# Mutations in a minibinder against a DUF3303 domain-containing protein

The target was a DUF3303 domain-containing protein from unclassified Chlamydiota.

Target sequence: MKTLLFATFLKPGMLNAYKQFTAEITGPRKAEYKELLKRYGLKTVKVWHENLAGKDYVMIVHDAEDDALERLKNWISSTHPFDLWFGDHLNKCYEKFPEPSHLLFKFDLGN

Starting binder sequence: SLKNLTPEQRKGLEAFQKKMAYIDRLLDENPSLINPGETKEEQLARHKEYYSQVLYVFFLKDAEQ

The predicted pose of the binder on its target:
Amino acid sequence: MKTLLFATFLKPGMLNAYKQFTAEITGPRKAEYKELLKRYGLKTVKVWHENLAGKDYVMIVHDAEDDALERLKNWISSTHPFDLWFGDHLNKCYEKFPEPSHLLFKFDLGN
Amino acid sequence: SLKNLTPEQRKGLEAFQKKMAYIDRLLDENPSLINPGETKEEQLARHKEYYSQVLYVFFLKDAEQ
């Protein structure tokens, strides 16, 4: 199990569209979203939003299987209708497709 | 040079080409998927931009850096 972080700016004016998209995938299309996450080895999703100098910035955090980044290479070849719909909505909202971030530091308290 | 793509990079490029052909056909067969206020050509260009970024991030970046 590892943590993945992806981050990008939203295109100007896209915050409400992005929120509607997240409501769609956690509501009416939740079952399809769960299947997407399983295909790519993603166990959890948290999305954080910040306004940075007047721009909307989103950070997507997953707990993920160790091979999730390798599985995500299959994103480009997917013909699942839900994956295409999902990618189209990301494309409308994201300024740029985010690169995976590198973990700089982790510390666990233990007991 | 770009002529000397690794097998992994070539696989990514081929997947990108197939993806773009698939989307082109999908929009022809399902015009309701074309966004209001756009032509098919405009929407296809946006998909091409998106999937070229996906190609770069997962397949090409390491060879170009």

No binding measurements were used here; every structure and outcome was computed.

## Tyr56Gln

The Tyr56Gln mutant was predicted to bind about as well as the starting design, which remained the current lead. In the binder's second helix, Tyr56 only grazed target Glu99, and glutamine made no lasting contact. Binder Tyr51 gained packing on target Ile76. The ring at position 56 appeared to contribute little.

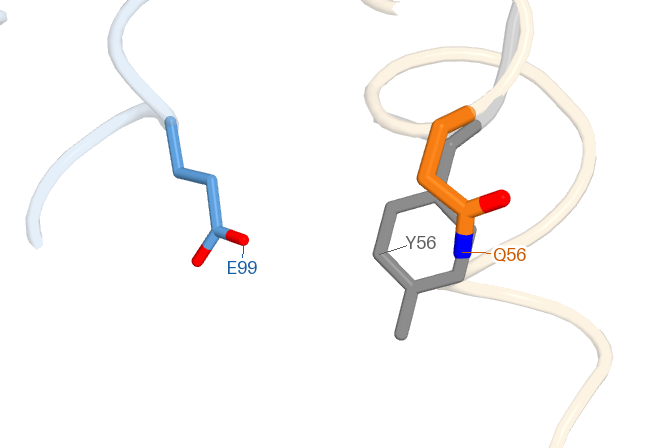
Tyr56Gln near target Glu99, with the old side chain in gray, the new one in orange and target residues in blue. Throughout, dashed lines are the polar contacts of just the one model drawn; the discussion ignores those that don't recur across predictions.

## Lys19Tyr, Tyr50Phe and Phe58Tyr

Carrying Lys19Tyr, Tyr50Phe and Phe58Tyr, the binder had a far weaker predicted interaction than the current lead. It could not be placed reliably on the target. Lys19, in the first helix, had packed on target Ile76 and hydrogen-bonded to the Ser78 backbone. In the second helix, Tyr50 had hydrogen-bonded to target Trp75, and Phe58 had rested on Leu72, Lys73 and Phe97. Any of the three changes could have been responsible.

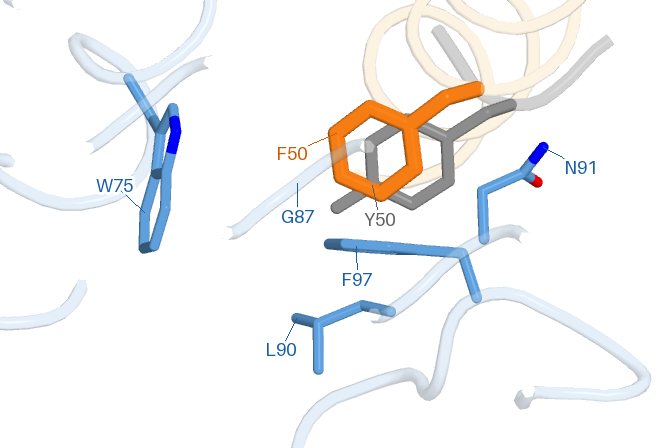
Tyr50Phe with target Trp75, Gly87, Leu90, Asn91 and Phe97.

## Lys61Arg

Swapping in Lys61Arg left predicted binding about level with the current lead, and the mutation was not retained. This loop residue kept its salt bridge to target Glu99 but lost its packing there, suggesting that either positive side chain served.

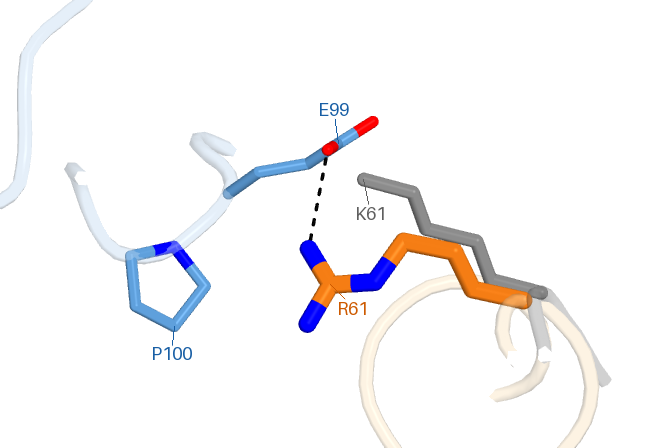
Lys61Arg with target Glu99 and Pro100.

## Phe16Leu, Val57Ile and Phe58Asn

Against the current lead, the mutant combining Phe16Leu, Val57Ile and Phe58Asn was predicted to be far worse. No dependable binding geometry emerged. Binder Phe16 had packed on target Ile76, and Val57 on Phe97 and Glu99. Replacing the Phe58 ring with a small polar amide was chemically the most drastic change, although its effect was not isolated.

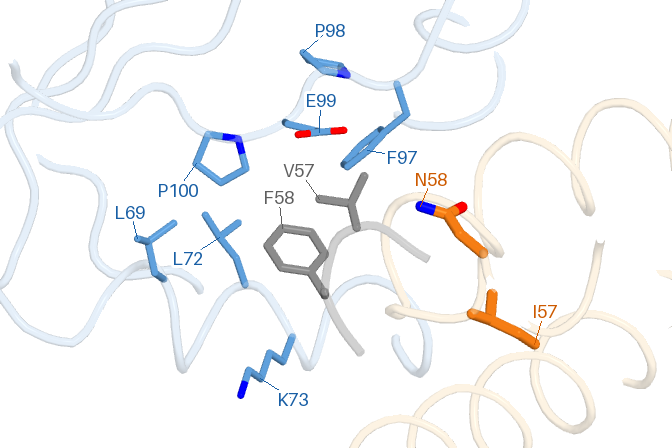
Phe58Asn and Val57Ile, overlaid on the earlier design's pose, near target Leu69, Leu72, Lys73, Phe97 and Glu99.

## Tyr50Lys

With Tyr50Lys, the binder's modelled interaction was far weaker than that of the current lead. Besides its hydrogen bond to target Trp75, the tyrosine had packed on Gly87, Asn91 and Phe97. Lysine alone was enough to leave the complex without a credible arrangement, probably because a flexible, charged chain was a poor substitute for a ring in this partly aromatic site.

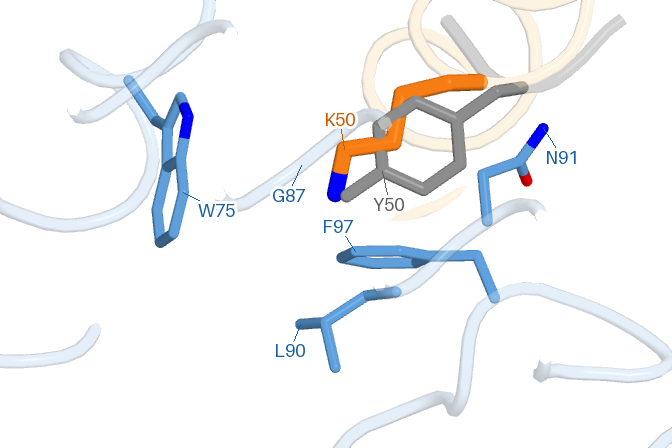
Tyr50Lys with target Trp75, Gly87, Leu90, Asn91 and Phe97.

## Gly12Ala, Tyr22His and Val57Tyr

Introducing Gly12Ala, Tyr22His and Val57Tyr made the binder a far stronger predicted partner, and this mutant became the current lead. Tyr57 kept the valine's contacts with target Phe97 and Glu99 and extended to Pro100, whose ring suits aromatic packing. In the first helix, His22 stayed on target Thr79 but gave up Leu84. Ala12, like glycine, only brushed target Ile76, though alanine generally stabilizes helices.

Elsewhere, binder Ala15 gained packing on target Ser77, and Lys19 and Asn35 gained hydrogen bonds to the Trp75 backbone and Asp88, respectively. Binder Tyr50 and Lys61 lost some packing. No single mutation could be credited.

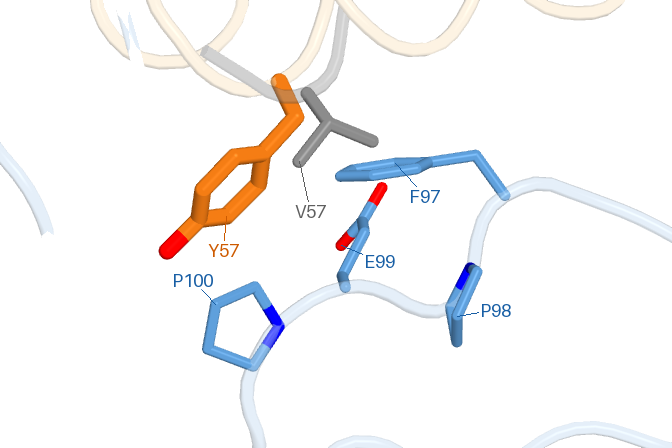
Val57Tyr with target Phe97, Pro98, Glu99 and Pro100.

## Phe16Met, Arg46Trp and His47Tyr

The mutant bearing Phe16Met, Arg46Trp and His47Tyr was computed to be far worse than the current lead. Its position on the target was uncertain. Arg46, in the second helix, had formed a salt bridge with target Asp88, hydrogen-bonded to the Asp88 backbone and Asn91, and packed on Asn91 and Lys92. His47 had also engaged Asp88 and Asn91. Bulkier rings may have disrupted this polar network, though the Phe16 ring on target Ile76 was removed too.

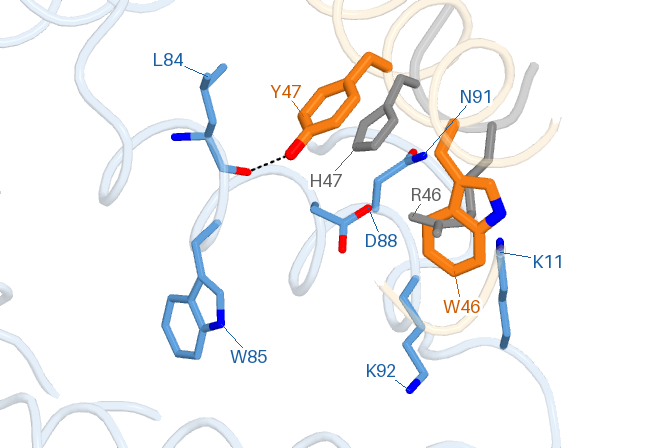
Arg46Trp and His47Tyr near target Leu84, Asp88, Asn91 and Lys92.

## His22Tyr, His47Tyr and Tyr57Ala

Carrying His22Tyr, His47Tyr and Tyr57Ala, the binder was expected to interact far more weakly than the current lead. Tyr22 regained target Leu84, and Tyr47 hydrogen-bonded to Asp88 instead of Asn91. Ala57 still touched target Phe97 and Glu99 but fell short of Pro100. Binder Arg46 also lost its salt bridge to Asp88, so the decline could have arisen at either site.

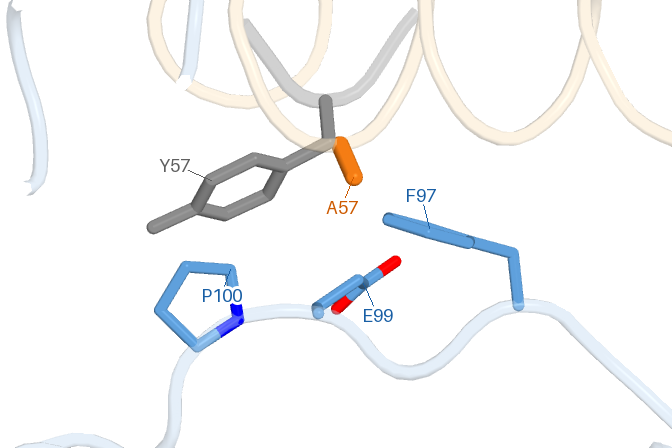
Tyr57Ala with target Phe97, Glu99 and Pro100.

## Lys19Leu

Swapping in Lys19Leu left a far weaker predicted binder than the current lead. The lysine had hydrogen-bonded to the backbone of target Trp75 and Ser78, where a helix gives way to a loop. Leucine, with no side-chain donor, packed on Thr79 instead, and the hydrogen bonds of binder Arg46 and His47 were disturbed. Nonpolar packing apparently could not replace a well-placed amino group.

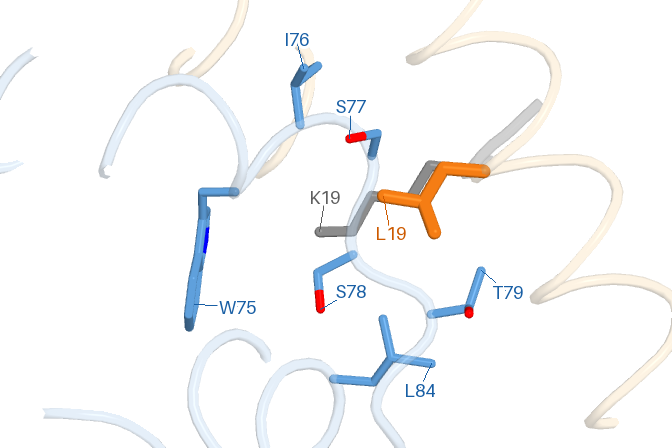
Lys19Leu with target Trp75, Ile76, Ser77, Ser78, Thr79 and Leu84.

## Ala12Val, Arg46Asn and Phe59Leu

Relative to the current lead, Ala12Val, Arg46Asn and Phe59Leu together were predicted to be far worse. Asn46 hydrogen-bonded to target Asp88 and Asn91 but, being neutral, formed no salt bridge. Leu59 lost the phenylalanine's packing on target Lys73 and Ile76, and Val12 made no persistent contact. Binder Glu38 gained a salt bridge to target Lys92, while Glu8 lost its own to Lys73. Both charge pairing and packing may have contributed.

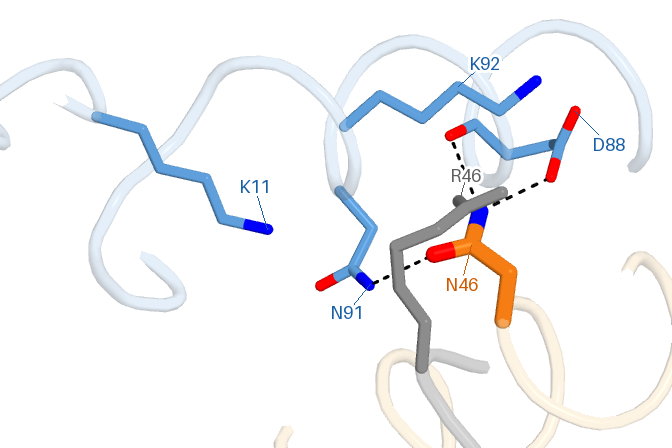
Arg46Asn with target Lys11, Asp88, Asn91 and Lys92.

## Asn30Asp

With Asn30Asp, the binder formed a stronger predicted interaction, and this mutant became the current lead. Neither residue at this position, in the loop between the helices, made a sustained contact with the target, so the contacts did not explain the gain. An effect on loop conformation or overall charge was possible.

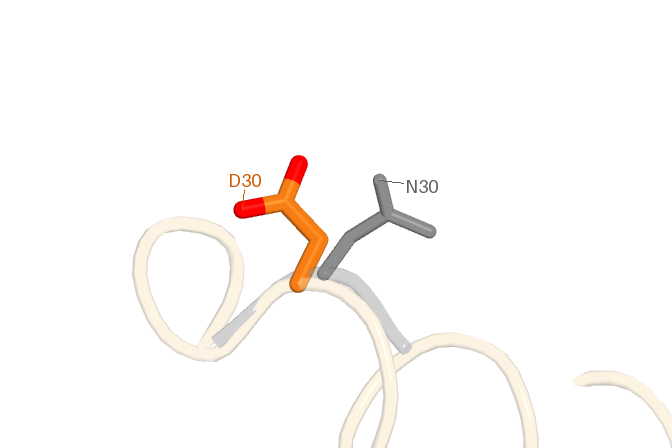
Asn30Asp, with no target residue close enough to be drawn.

## Lys19Val, Arg46Glu and Phe58Leu

Introducing Lys19Val, Arg46Glu and Phe58Leu produced a far weaker modelled binder than the current lead. No reliable complex was obtained. Valine could not supply the hydrogen bonds of Lys19, glutamate put a negative charge at the position that had paired with target Asp88, and leucine removed the ring lying on target Leu72 and Lys73. Each was a plausible cause.

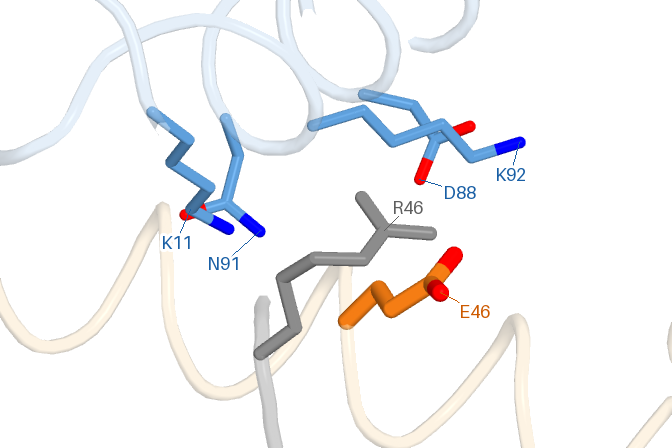
Arg46Glu with target Lys11, Asp88, Asn91 and Lys92.

## Ala12Tyr, Phe16Tyr and Arg46His

The mutant with Ala12Tyr, Phe16Tyr and Arg46His was predicted to be far worse than the current lead. Tyr12 added packing on target Lys73 and Ile76, and Tyr16 stayed on Ile76. His46, however, made only a backbone hydrogen bond to target Asn91, and binder Glu8 lost its salt bridge to Lys73. The added packing and new hydrogen bonds from binder Asn35 and Gln43 seemed insufficient to offset these losses.

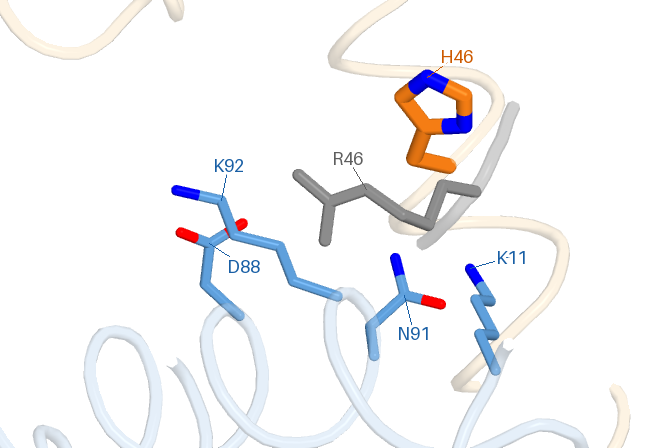
Arg46His with target Lys11, Asp88, Asn91 and Lys92.

## Lys18Arg, His22Tyr and Asn35Pro

Carrying Lys18Arg, His22Tyr and Asn35Pro, the binder had a far weaker computed interaction than the current lead. Position 18 stayed clear of the target, while Tyr22 gained Leu84 and a hydrogen bond to the Thr79 backbone. Pro35 lost the asparagine's packing on target Lys92, and binder Arg46 lost hydrogen bonds to the Asp88 backbone and Asn91. Proline may have reshaped the binder's loop, but this was not tested separately.

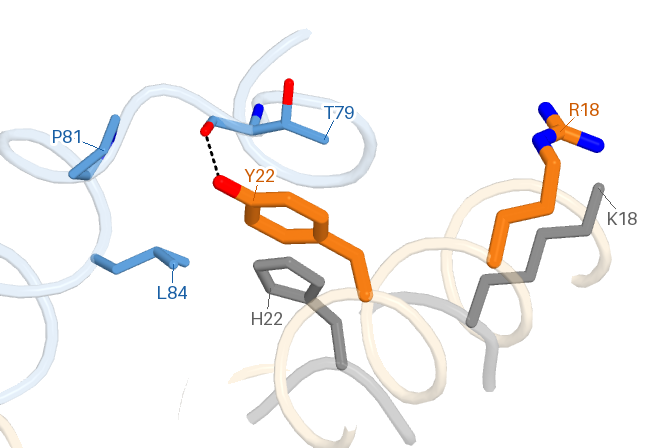
His22Tyr and Lys18Arg with target Thr79, Pro81 and Leu84.

## Gln43Val, Gln53Met and Phe58Ile

Swapping in Gln43Val, Gln53Met and Phe58Ile left predicted binding far below that of the current lead. Gln53, in the second helix, had packed on target Lys96 and hydrogen-bonded to the Phe97 backbone, whereas methionine only skimmed Asn91 and Phe97. Ile58 kept target Lys73 but exchanged Leu72 for Phe97, and Val43 lost a marginal contact with Asp88. Binder Arg46 also shed hydrogen bonds, leaving several possible explanations.

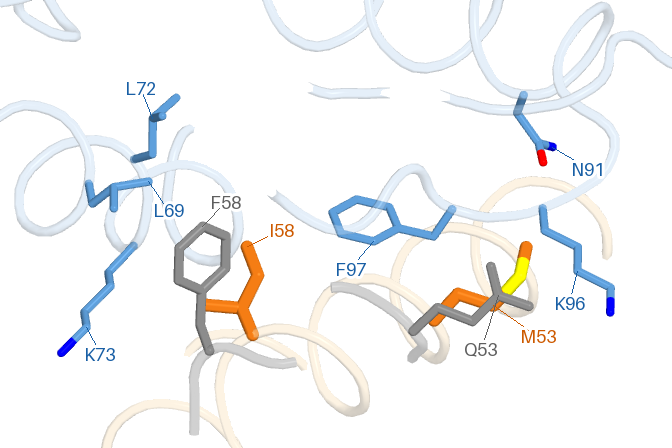
Phe58Ile and Gln53Met near target Leu72, Lys73, Asn91, Lys96 and Phe97.

## His22Tyr, Asn35Glu and Tyr50Phe

Compared with the current lead, the combination of His22Tyr, Asn35Glu and Tyr50Phe was predicted to be worse. Phe50 packed on target Trp75, Gly87, Asn91 and Phe97 but lacked the hydroxyl that had bonded to Trp75. Glu35 formed a salt bridge with target Lys92 while sitting near the like-charged Asp88. Tyr22 bonded to the target's Thr79 backbone, and binder Arg46 again lost hydrogen bonds. The preserved packing suggested that a ring at position 50 could occupy the site without its hydroxyl.

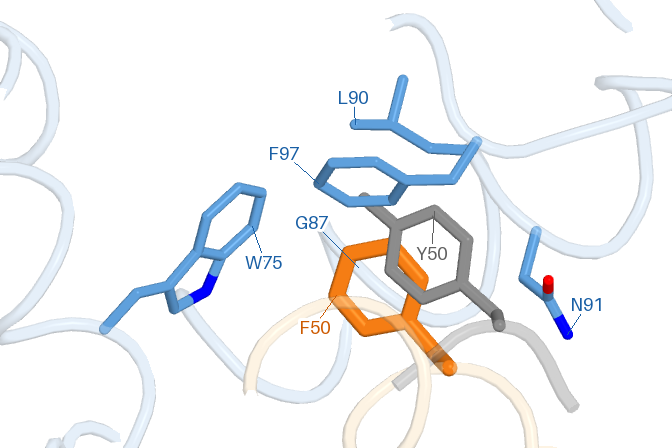
Tyr50Phe with target Trp75, Gly87, Leu90, Asn91 and Phe97.

## Glu8Asp, Phe16Tyr and Arg46Lys

With Glu8Asp, Phe16Tyr and Arg46Lys, the binder's expected interaction was far weaker than that of the current lead. Glu8, in the first helix, had paired with target Lys73 despite the nearby Glu70; the shorter aspartate made no stable contact. Tyr16 remained on target Ile76. Lys46 made only a backbone hydrogen bond to target Asn91, suggesting that positive charge alone did not reproduce the contacts of arginine's broad guanidinium group.

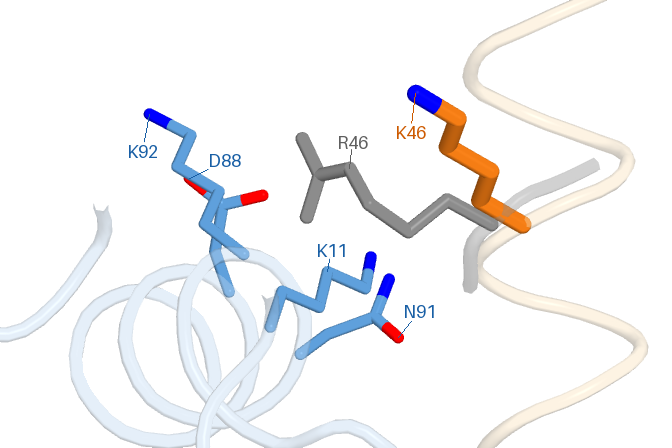
Arg46Lys with target Lys11, Asp88, Asn91 and Lys92.

## Lys19Arg

Introducing Lys19Arg gave a far weaker predicted binder than the current lead. Arginine kept the hydrogen bonds to the target's Trp75 and Ser78 backbone, added one to the Ile76 backbone and packed on Leu84. However, binder His22, Tyr51 and Phe59 lost packing on target Thr79, Trp75 and Ile76, respectively. Together with the leucine result, this suggested that the site required both a donor and lysine's slimmer shape.

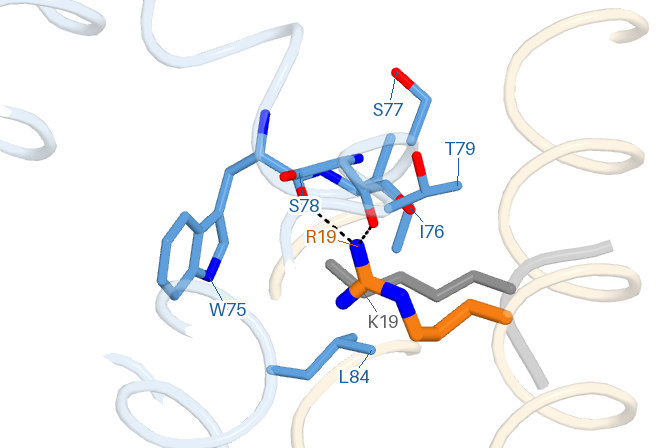
Lys19Arg with target Trp75, Ile76, Ser77, Ser78, Thr79 and Leu84.

## Ala15Thr, Tyr51Gln and Val54Ile

The mutant combining Ala15Thr, Tyr51Gln and Val54Ile was predicted to be far worse than the current lead. Gln51 traded ring packing on target Trp75 and Ile76 for a hydrogen bond to the Ile76 backbone. Ile54 kept the valine's contacts with Trp75, Ile76 and Phe97, and Thr15 added Ile76 to Ser77. Binder Phe16 lost target Ile76, and Glu8 its salt bridge. A disturbed hydrophobic cluster was a possible cause.

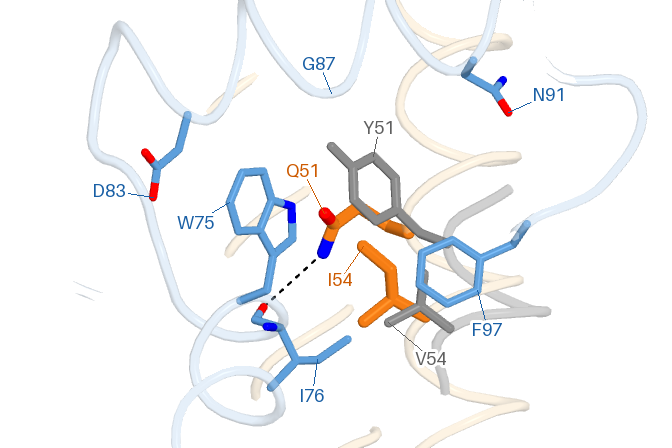
Val54Ile and Tyr51Gln near target Trp75, Ile76, Gly87, Asn91 and Phe97.

## Final design

The best design carried Gly12Ala, Tyr22His, Asn30Asp and Val57Tyr. It was predicted to bind far better than the starting design, with a confidently modelled interface.

Final binder sequence: SLKNLTPEQRKALEAFQKKMAHIDRLLDEDPSLINPGETKEEQLARHKEYYSQVLYYFFLKDAEQ

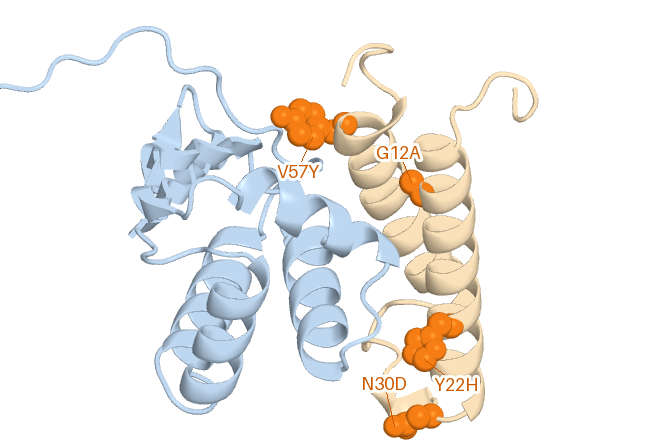
The final complex, with the target in pale blue, the binder in pale orange and side chains that differ from the start as orange spheres.

## What the target wanted from a binder

The predictions favored hydrophobic, largely aromatic coverage of target Leu72, Trp75, Ile76 and Phe97, supplied by binder Phe16, Tyr50, Tyr51, Val54, Leu55, Phe58 and Phe59. Tyr50 also hydrogen-bonded to Trp75, and Tyr57 extended the packing to Pro100. Tyr57 arrived together with Ala12 and His22, so the predictions supported these three as a set.

Around this core, they favored closely fitted polar groups: binder Lys19 against the target's Trp75 and Ser78 backbone, Arg46 against Asp88 and Asn91, Gln53 against the Phe97 backbone and Glu8 against Lys73. Lysine or arginine served at binder position 61 opposite target Glu99, and position 56 tolerated glutamine. Aspartate was preferred to asparagine at position 30, away from the interface.

The changes most clearly disfavored were leucine or arginine at binder position 19 and lysine at position 50, each tested alone. Every mutant replacing Phe16, Arg46 or Phe58 also had far weaker predicted binding, although always alongside other mutations. Overall, the predictions favored keeping the rings and polar anchors intact, and additional contacts did not reliably compensate for disturbing them.